A tryptophan in a lysine-rich loop, flanked by helices that expose both hydrophobic and basic side chains, marks the binding site on ribonuclease VapC from Gammaproteobacteria. The binder is a 64-residue miniprotein with two helices joined by a long acidic loop.

Target sequence: MRYLLDTNIVIAAIKKQPAVLTKMADIQTSNLILSPIVLGELELGVLKSKWQKANAERLLIIKKRLPLIPLNAETSYHYGKLRAQLELQGTPIGANDYWIAAHTISLHAVLVTGNIREFARVENLQIENWLEL

Starting binder sequence: QSKEEKKEILINAYLFFYELLEVKDDDDDDDDEDDNSWDGPFSKENTKFLKKLIKRLRRMLLSQ

The predicted pose of the binder on its target:
């Protein structure tokens, strides 16, 4: 089973959150995956941070260890479908969150996030919150 | 999981956590508002937990 890590989970791992570290220690690293959307958010956060050099080092460790999985046409199909549904329901989520959800669905992965309420609106999305055991 | 797969999981976790520990925690004093932000404080208790986790992983690897 592959686990796509949302931005808040990657930051929690960097901050050494015990629940997140414990989960990661039990999973093959090749199954802990990054989306380019999540990586883009992480890169932005480093550039806006007070401790840019140290945070860039921490992000480099993440980029070296966790596989980055590219988007493809199947991702775009799921993006259009789920975004149209949520907009018709009047329950929008964040602009990047549409892509993160679509990417997770296209890979048949589990999304790991602390933002359960937003992502719970997306049908056929498997979600885990490692910030709460 | 085969014995080799379990060992590979342990090795990769050990290396990842060891490298993460090697980056010094920031000296910024107390910003308790958002532990999940890049600029939030690093918890001393979390660092102690990581050190203990690394020691446990090392012991498990040496017992292989």
């Amino acid at each position: 089973m592959r686990y796509l890590l949302d931005t808040n989970i990657v930051i929690a791992a960097i901050k050494k959150q015990p629940a997140v570290l414990t989960k990661m220690a039990d999973i093959q690293t090749s199954n802990l995956i990054l989306s380019p959307i999540v990586l883009g958010e992480l890169e932005l956060g480093v550039l806006k941070s007070k401790w840019q050099k140290a945070n860039a080092e921490r992000l480099l460790i993440i980029k070296k260890r966790l596989p980055l999985i590219p988007l493809n046409a199947e991702t775009s199909y799921h993006y259009g479908k789920l975004r149209a549904q949520l907009e018709l329901q009047g329950t929008p989520i964040g602009a990047n969150d549409y892509w993160i959800a679509a990417h997770t669905i296209s890979l048949h992965a589990v999304l790991v996030t602390g933002n359960i309420r937003e992502f719970a609106r997306v049908e056929n999305l498997q979600i885990e919150n490692w910030l709460e055991l | 999981q085969s014995k080799e797969e379990k060992k590979e999981i342990l090795i990769n976790a050990y290396l990842f956590f060891y490298e993460l520990l090697e980056v010094k925690d920031d000296d910024d004093d107390d910003d308790d508002e958002d532990d999940n932000s890049w600029d939030g404080p690093f918890s001393k208790e979390n660092t102690k937990f990581l050190k203990k986790l690394i020691k446990r992983l090392r012991r498990m690897l040496l017992s292989q």

All structures and binding effects described here are computed predictions, not measurements. Every mutation is in the binder, and each mutant is compared with the baseline, the best design up to that point.

## Mutant 1

Modeling suggests that, upon p.Glu19Ser + p.Leu20His, the binder loses much of its affinity. No reliable complex emerges. In the baseline's first helix, Glu19 forms salt bridges with target Lys64 and Arg65, while Leu20 rests on target Ile14. Removing a complementary charge and a hydrophobic contact together probably explains the loss.

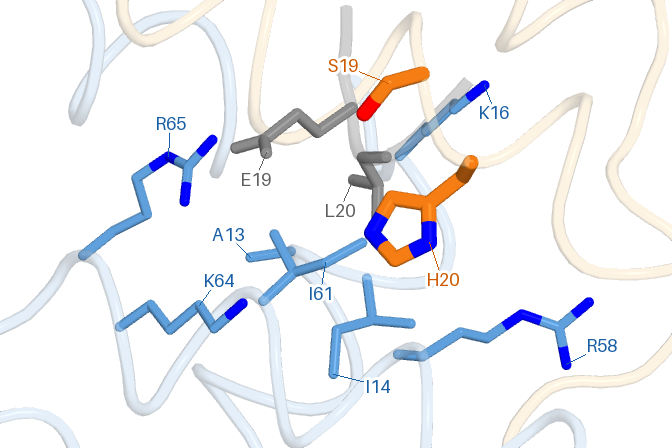
Close-up of p.Glu19Ser + p.Leu20His with target Ile14, Lys64 and Arg65; old side chains are gray, new ones orange and target residues blue. Only one of the repeated predictions is pictured each time, with dashes for its possible hydrogen bonds; some don't hold up in repeat predictions, and the text doesn't count them.

## Mutant 2

If the binder undergoes p.Asp28Val + p.Leu53Phe, its complex is predicted to form about as readily. Loop position 28 makes no lasting contact in either form. In the second helix, Phe53 extends leucine's contact with target Leu21 to Thr22 and Ala25, but binder Leu15 and Leu50 each lose a contact, perhaps cancelling the gain. The baseline stands.

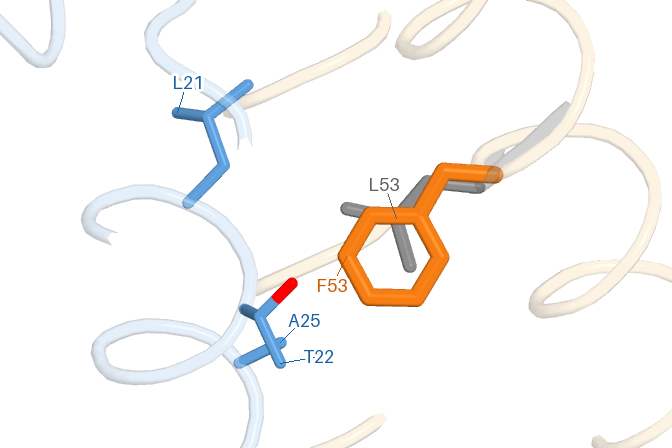
Position 53 after p.Leu53Phe, with target Leu21, Thr22 and Ala25.

## Mutant 3

Should p.Asn12His + p.Leu20Gln be adopted, the target is expected to be held more weakly. His12 touches target Thr29, as asparagine does. Gln20 leaves target Ile14, instead meeting Ile61 and hydrogen-bonding to the Arg58 backbone. That polar bond may be poor compensation for leucine's hydrophobic fit.

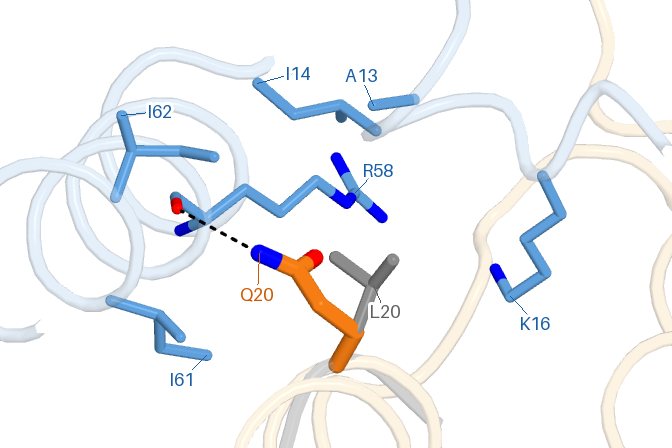
The p.Leu20Gln mutation among target Ile14, Arg58 and Ile61.

## Mutant 4

With p.Asp26Met + p.Leu50Trp, modeled affinity falls sharply. The complex has no dependable arrangement. Baseline Asp26, in the loop, lies against target Trp51 and pairs with Arg58, a salt bridge methionine cannot make. Leu50, in the second helix, fits against target Lys16 and Leu21, where tryptophan may be the wrong shape.

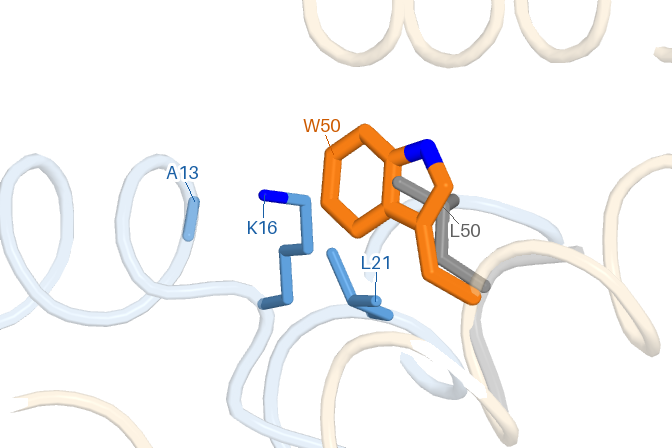
Close-up of p.Leu50Trp beside target Lys16 and Leu21.

## Mutant 5

If the binder carries p.Phe49His + p.Leu50Asn, the complex is predicted to form far less readily. His49 keeps phenylalanine's contact with target Pro18, and Asn50 hydrogen-bonds to the target Lys16 backbone, but both let go of target Leu21. That nonpolar side chain seems poorly served by polar partners.

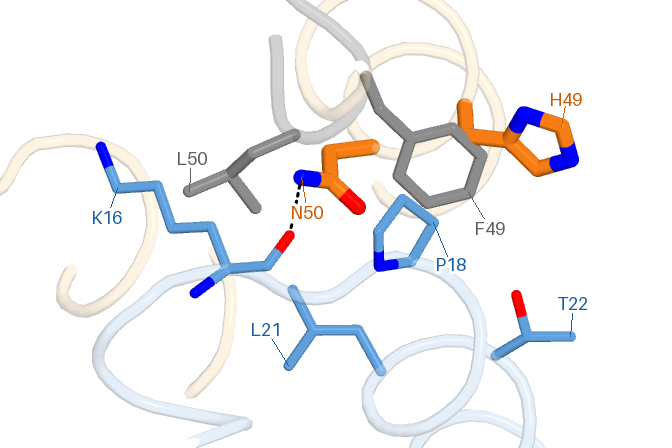
The p.Phe49His + p.Leu50Asn pair with target Lys16, Pro18 and Leu21.

## Mutant 6

Should p.Ile9Arg + p.Asp34Phe be adopted, the target is expected to be held more tightly. In the first helix, Arg9 preserves isoleucine's packing against target Asp26, Ile27 and Gln28, adding hydrogen bonds to the target's Ala25 backbone and, through its own backbone, to Gln28. In the loop, Phe34 reaches target Ala12, Lys15 and Gln17, whereas aspartate has no stable partner. Either could account for the gain, and both enter the baseline.

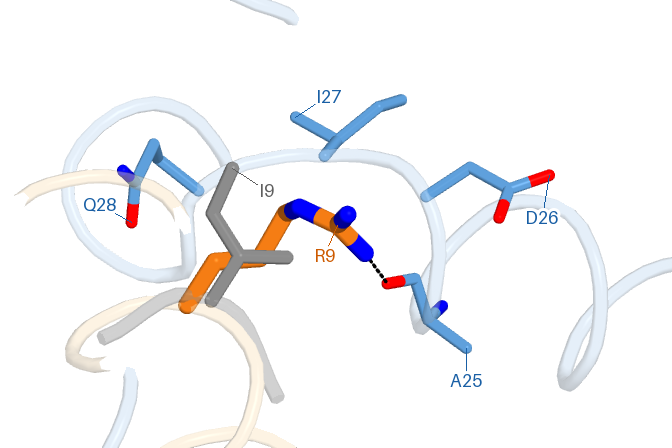
Position 9 after p.Ile9Arg, with target Ala25, Asp26, Ile27 and Gln28.

## Mutant 7

Modeling suggests that, upon p.Trp38Glu + p.Asp39Glu, the binder loses affinity. Baseline Trp38 sits among target Ile11, Ile14, Leu42, Gly45, Val46 and Asn55, whereas Glu38 only grazes target Lys50. Glu39 gives up aspartate's hold on target Ser49 and Lys50, and the salt bridges of binder Asp25 and Asp26 also disappear. A carboxylate appears unable to anchor the loop in this largely nonpolar pocket.

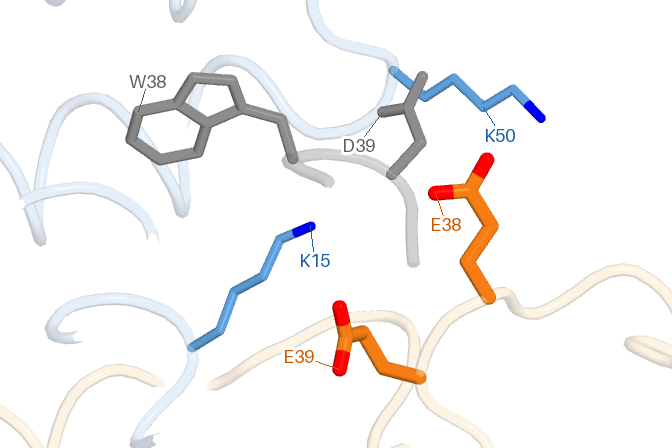
The p.Trp38Glu + p.Asp39Glu pair with target Lys15 and Lys50, the old binder superimposed on the new pose.

## Mutant 8

If the binder undergoes p.Phe17Asn + p.Phe42Tyr, the complex is predicted to form about as readily. Phe17, in the first helix, covers target Leu21, Met24 and Ala25; asparagine merely brushes Leu21. Tyr42 retains the loop's packing against target Lys15 and Arg58 and adds a hydrogen bond to Arg58. The effects may offset each other, or both may be small. Neither mutation is kept.

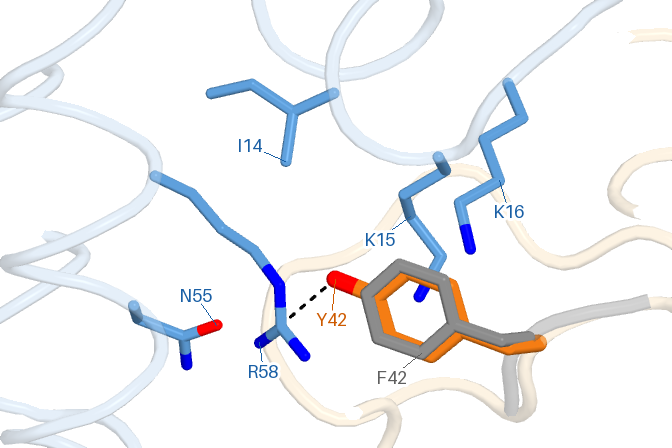
Close-up of p.Phe42Tyr with target Lys15 and Arg58.

## Mutant 9

With p.Ala13Gln + p.Asn46Gly, the target is expected to be held more weakly. Gln13 turns a marginal contact into a hydrogen bond with the target Ala25 backbone, but binder Arg9 loses its own bond there. Gly46 gives up asparagine's packing on target Lys16 and Pro18 and its bond to the Lys15 backbone. Glycine may also loosen the second helix.

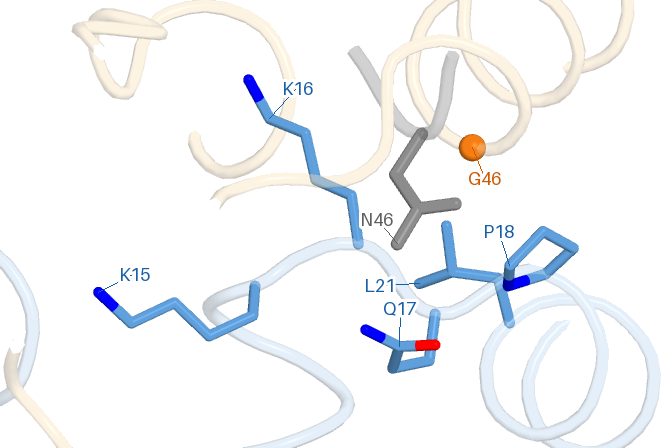
The p.Asn46Gly mutation near target Lys15, Lys16 and Pro18.

## Mutant 10

Upon p.Leu20Glu + p.Asp25Ser, modeled affinity drops steeply. No trustworthy binding mode remains. Glutamate brings charge to a position facing target Ile14, while serine removes the charge that pairs the loop with target Lys16. Either mismatch could be responsible.

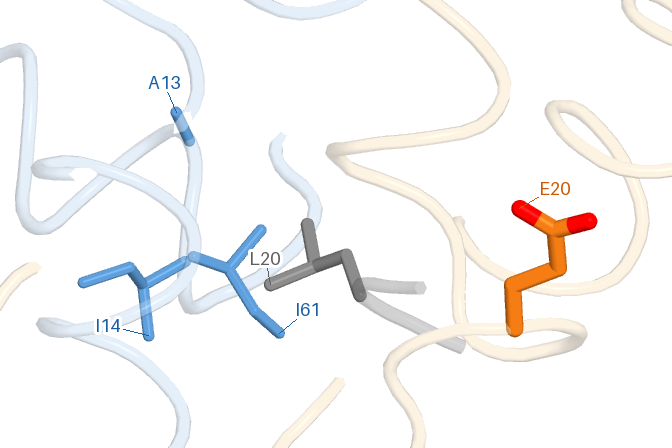
The p.Leu20Glu mutant superimposed on the baseline pose, with target Ala13, Ile14 and Ile61.

## Mutant 11

If the binder undergoes p.Phe34Leu + p.Phe49Ala, the complex is predicted to form less readily. Leu34 sustains none of phenylalanine's contacts with target Ala12, Lys15 and Gln17. Ala49 still touches target Pro18 but, like histidine earlier, misses Leu21. Reduced nonpolar coverage at either position is a plausible cause.

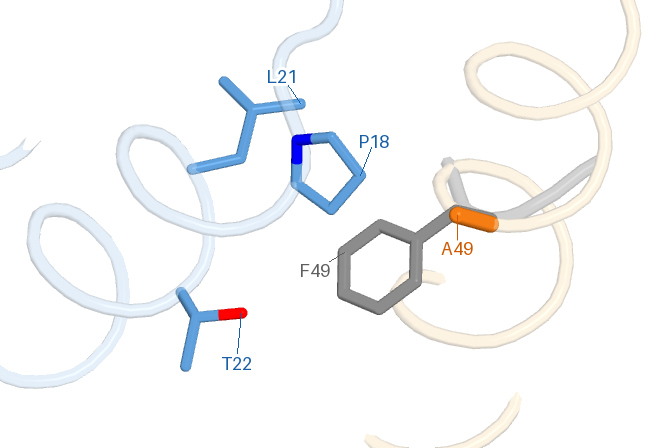
Position 49 after p.Phe49Ala, with target Pro18, Leu21 and Thr22.

## Mutant 12

Should p.Ser37Asp + p.Trp38Glu be adopted, the target is expected to be held more weakly. Both original residues bond through their backbones to target Lys15, but neither replacement keeps a stable contact. The pocket is vacated, and binder Asp25 and Asp26 again lose their salt bridges. The resemblance to mutant 7 points to their shared loss of Trp38.

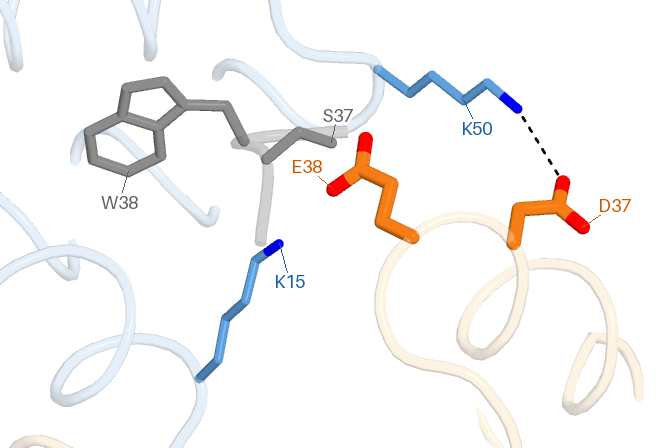
The p.Ser37Asp + p.Trp38Glu pair with target Lys15 and Lys50, the old binder superimposed on the new pose.

## Mutant 13

Modeling suggests that, upon p.Arg9Lys + p.Leu53Val, the binder loses much of its affinity. Lys9 keeps the positive charge but touches only target Gln28, without arginine's hydrogen bonds. The shorter Val53 leaves target Leu21 and scarcely meets Ala25. Reach and hydrogen-bonding geometry seem to matter even in these conservative exchanges.

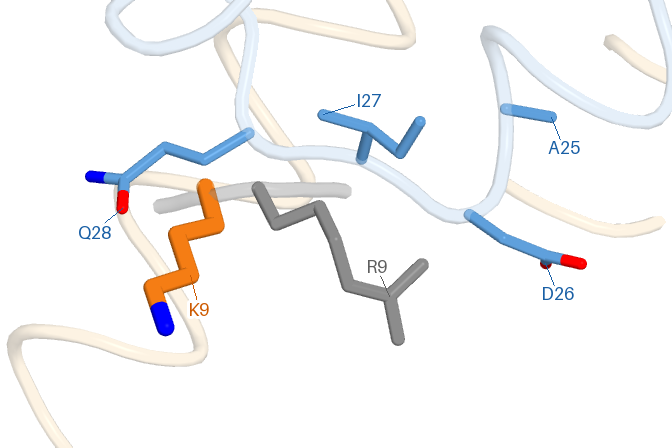
Close-up of p.Arg9Lys along target Ala25, Asp26, Ile27 and Gln28.

## Mutant 14

If the binder carries p.Phe16Leu + p.Leu20Gln, the complex is predicted to form far less readily. Its placement becomes uncertain. Baseline Phe16, in the first helix, nestles among target Met24, Ile61, Ile62 and Arg65. Mutant 3 also contains Gln20 and suffers less, suggesting that leucine underfills this site, although the backgrounds differ.

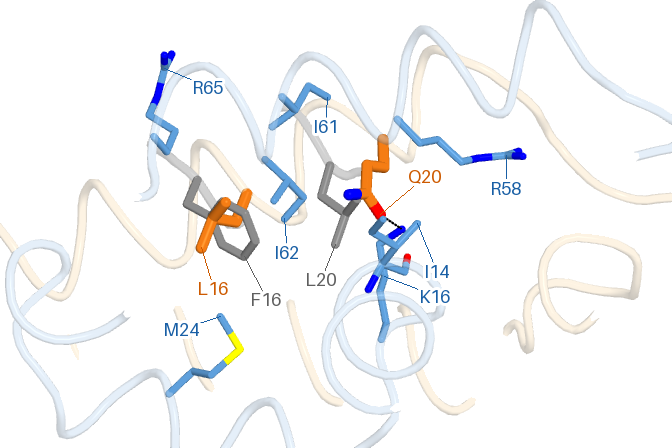
The p.Phe16Leu + p.Leu20Gln pair with target Ile14, Met24, Ile61, Ile62 and Arg65.

## Mutant 15

Should p.Glu5Tyr + p.Leu20Met be adopted, the target is expected to be held more weakly. Early in the first helix, Tyr5 replaces a backbone hydrogen bond to target Gln28 with packing. Met20 keeps target Ile14 and also reaches Arg58 and Ile61. The contacts offer no clear explanation, and broader packing evidently does not guarantee a better prediction.

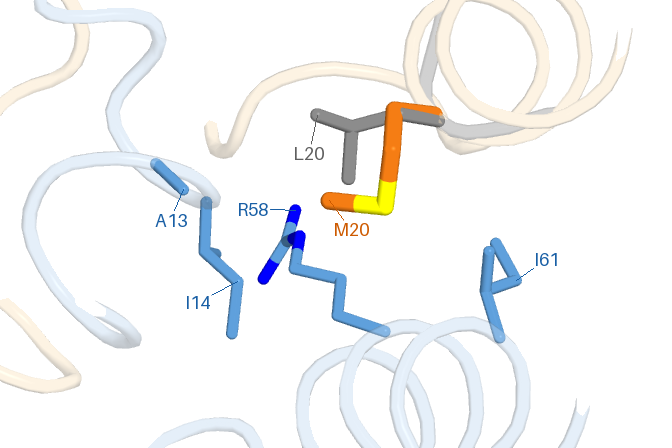
The p.Leu20Met mutation among target Ile14, Arg58 and Ile61.

## Mutant 16

With p.Glu5Gln + p.Leu50Asn, modeled affinity falls sharply. No credible complex is obtained. Glu5 binds target Gln28 through its backbone, which glutamine could also do. Suspicion therefore falls on Asn50, which abandons target Leu21 in mutant 5.

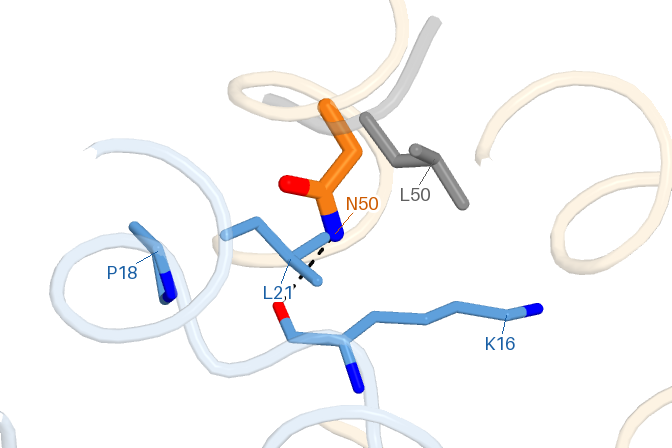
Position 50 after p.Leu50Asn, with target Lys16, Pro18 and Leu21.

## Mutant 17

If the binder undergoes p.Lys24Pro + p.Gly40Ala, the complex is predicted to form more readily. Both loop positions keep their backbone hydrogen bonds, Pro24 to target Arg58 and Ala40 to target Lys15. Elsewhere, binder Asp28 bonds to target Trp51, Asp32 to target Lys50 and Asn36 to the target Gly45 backbone, although a few packing contacts lapse. Proline and alanine restrict backbone motion, which may settle the loop into a favorable shape. Both join the baseline.

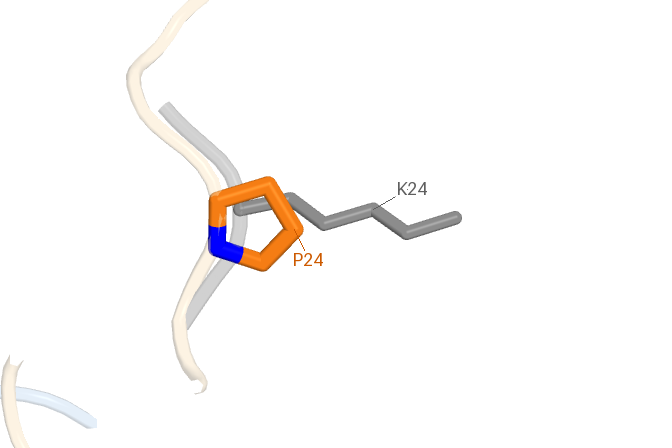
Close-up of p.Lys24Pro, with no target residue near enough to be drawn.

## Mutant 18

Should p.Leu20Gln + p.Asp26Ser be adopted, the target is expected to be held far more weakly. The binder cannot be placed reliably. Gln20 again puts a polar group where leucine meets target Ile14, and Ser26 lacks the charge to pair with target Arg58. Together with mutant 4, this suggests that Asp26 matters.

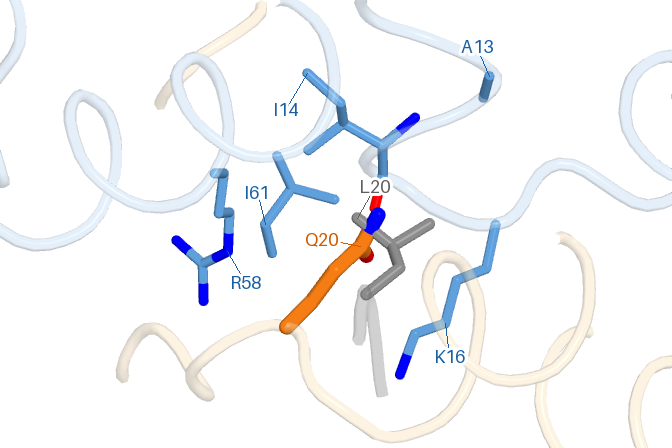
The p.Leu20Gln mutation with target Ile14, Arg58 and Ile61.

## Mutant 19

Modeling suggests that, upon p.Asp25Glu + p.Asn46Thr, the binder loses much of its affinity. Yet Glu25 preserves the salt bridge to target Lys16, and Thr46 still lies against target Lys16 and Pro18. Binder Trp38 loses a hydrogen bond to the target Leu42 backbone, but the contacts do not account for so large a change.

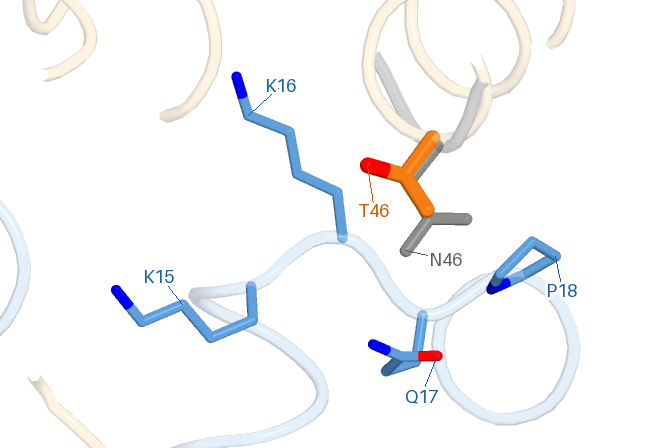
Position 46 after p.Asn46Thr, with target Lys15, Lys16, Gln17 and Pro18.

## Final design

The best design is mutant 17, carrying p.Ile9Arg + p.Lys24Pro + p.Asp34Phe + p.Gly40Ala. It is predicted to bind far better than the starting binder, and its interface is modeled with confidence.

Final binder sequence: QSKEEKKERLINAYLFFYELLEVPDDDDDDDDEFDNSWDAPFSKENTKFLKKLIKRLRRMLLSQ

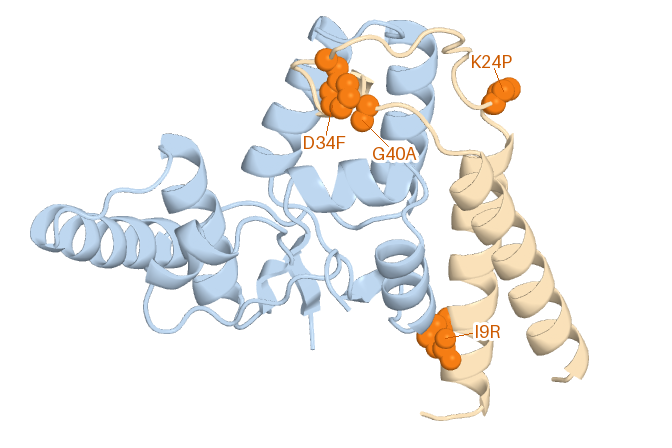
The final complex, with the target pale blue, the binder pale orange and side chains that differ from the start as orange spheres.

## What the target wants

The predictions favor hydrophobic anchors from all three binder segments. In the first helix, Phe16 fills the site around target Met24, Ile61 and Ile62, and Leu20 meets target Ile14. In the loop, Trp38 occupies the pocket lined by target Ile11, Ile14, Leu42 and Val46. In the second helix, Phe49, Leu50 and Leu53 cover target Leu21, with phenylalanine apparently tolerated at position 53.

Around these anchors, the models favor binder acids opposite target bases: Glu19 with Lys64 and Arg65, Asp25 with Lys16, Asp26 with Arg58, and Asp32 with Lys50. They also favor binder Arg9 along target Ala25 to Gln28, and a loop containing Pro24 and Ala40. Binder Phe34 arrives with an improvement but has no lasting contact in the final model, so its role is uncertain.

The predictions argue against polar or smaller replacements for the anchors, against removing the paired acids, and against assuming that similar side chains are interchangeable. Every mutant that alters binder Leu20, Asn46 or Leu50 fares worse. Because all mutations come in pairs, these position-specific preferences remain inferences.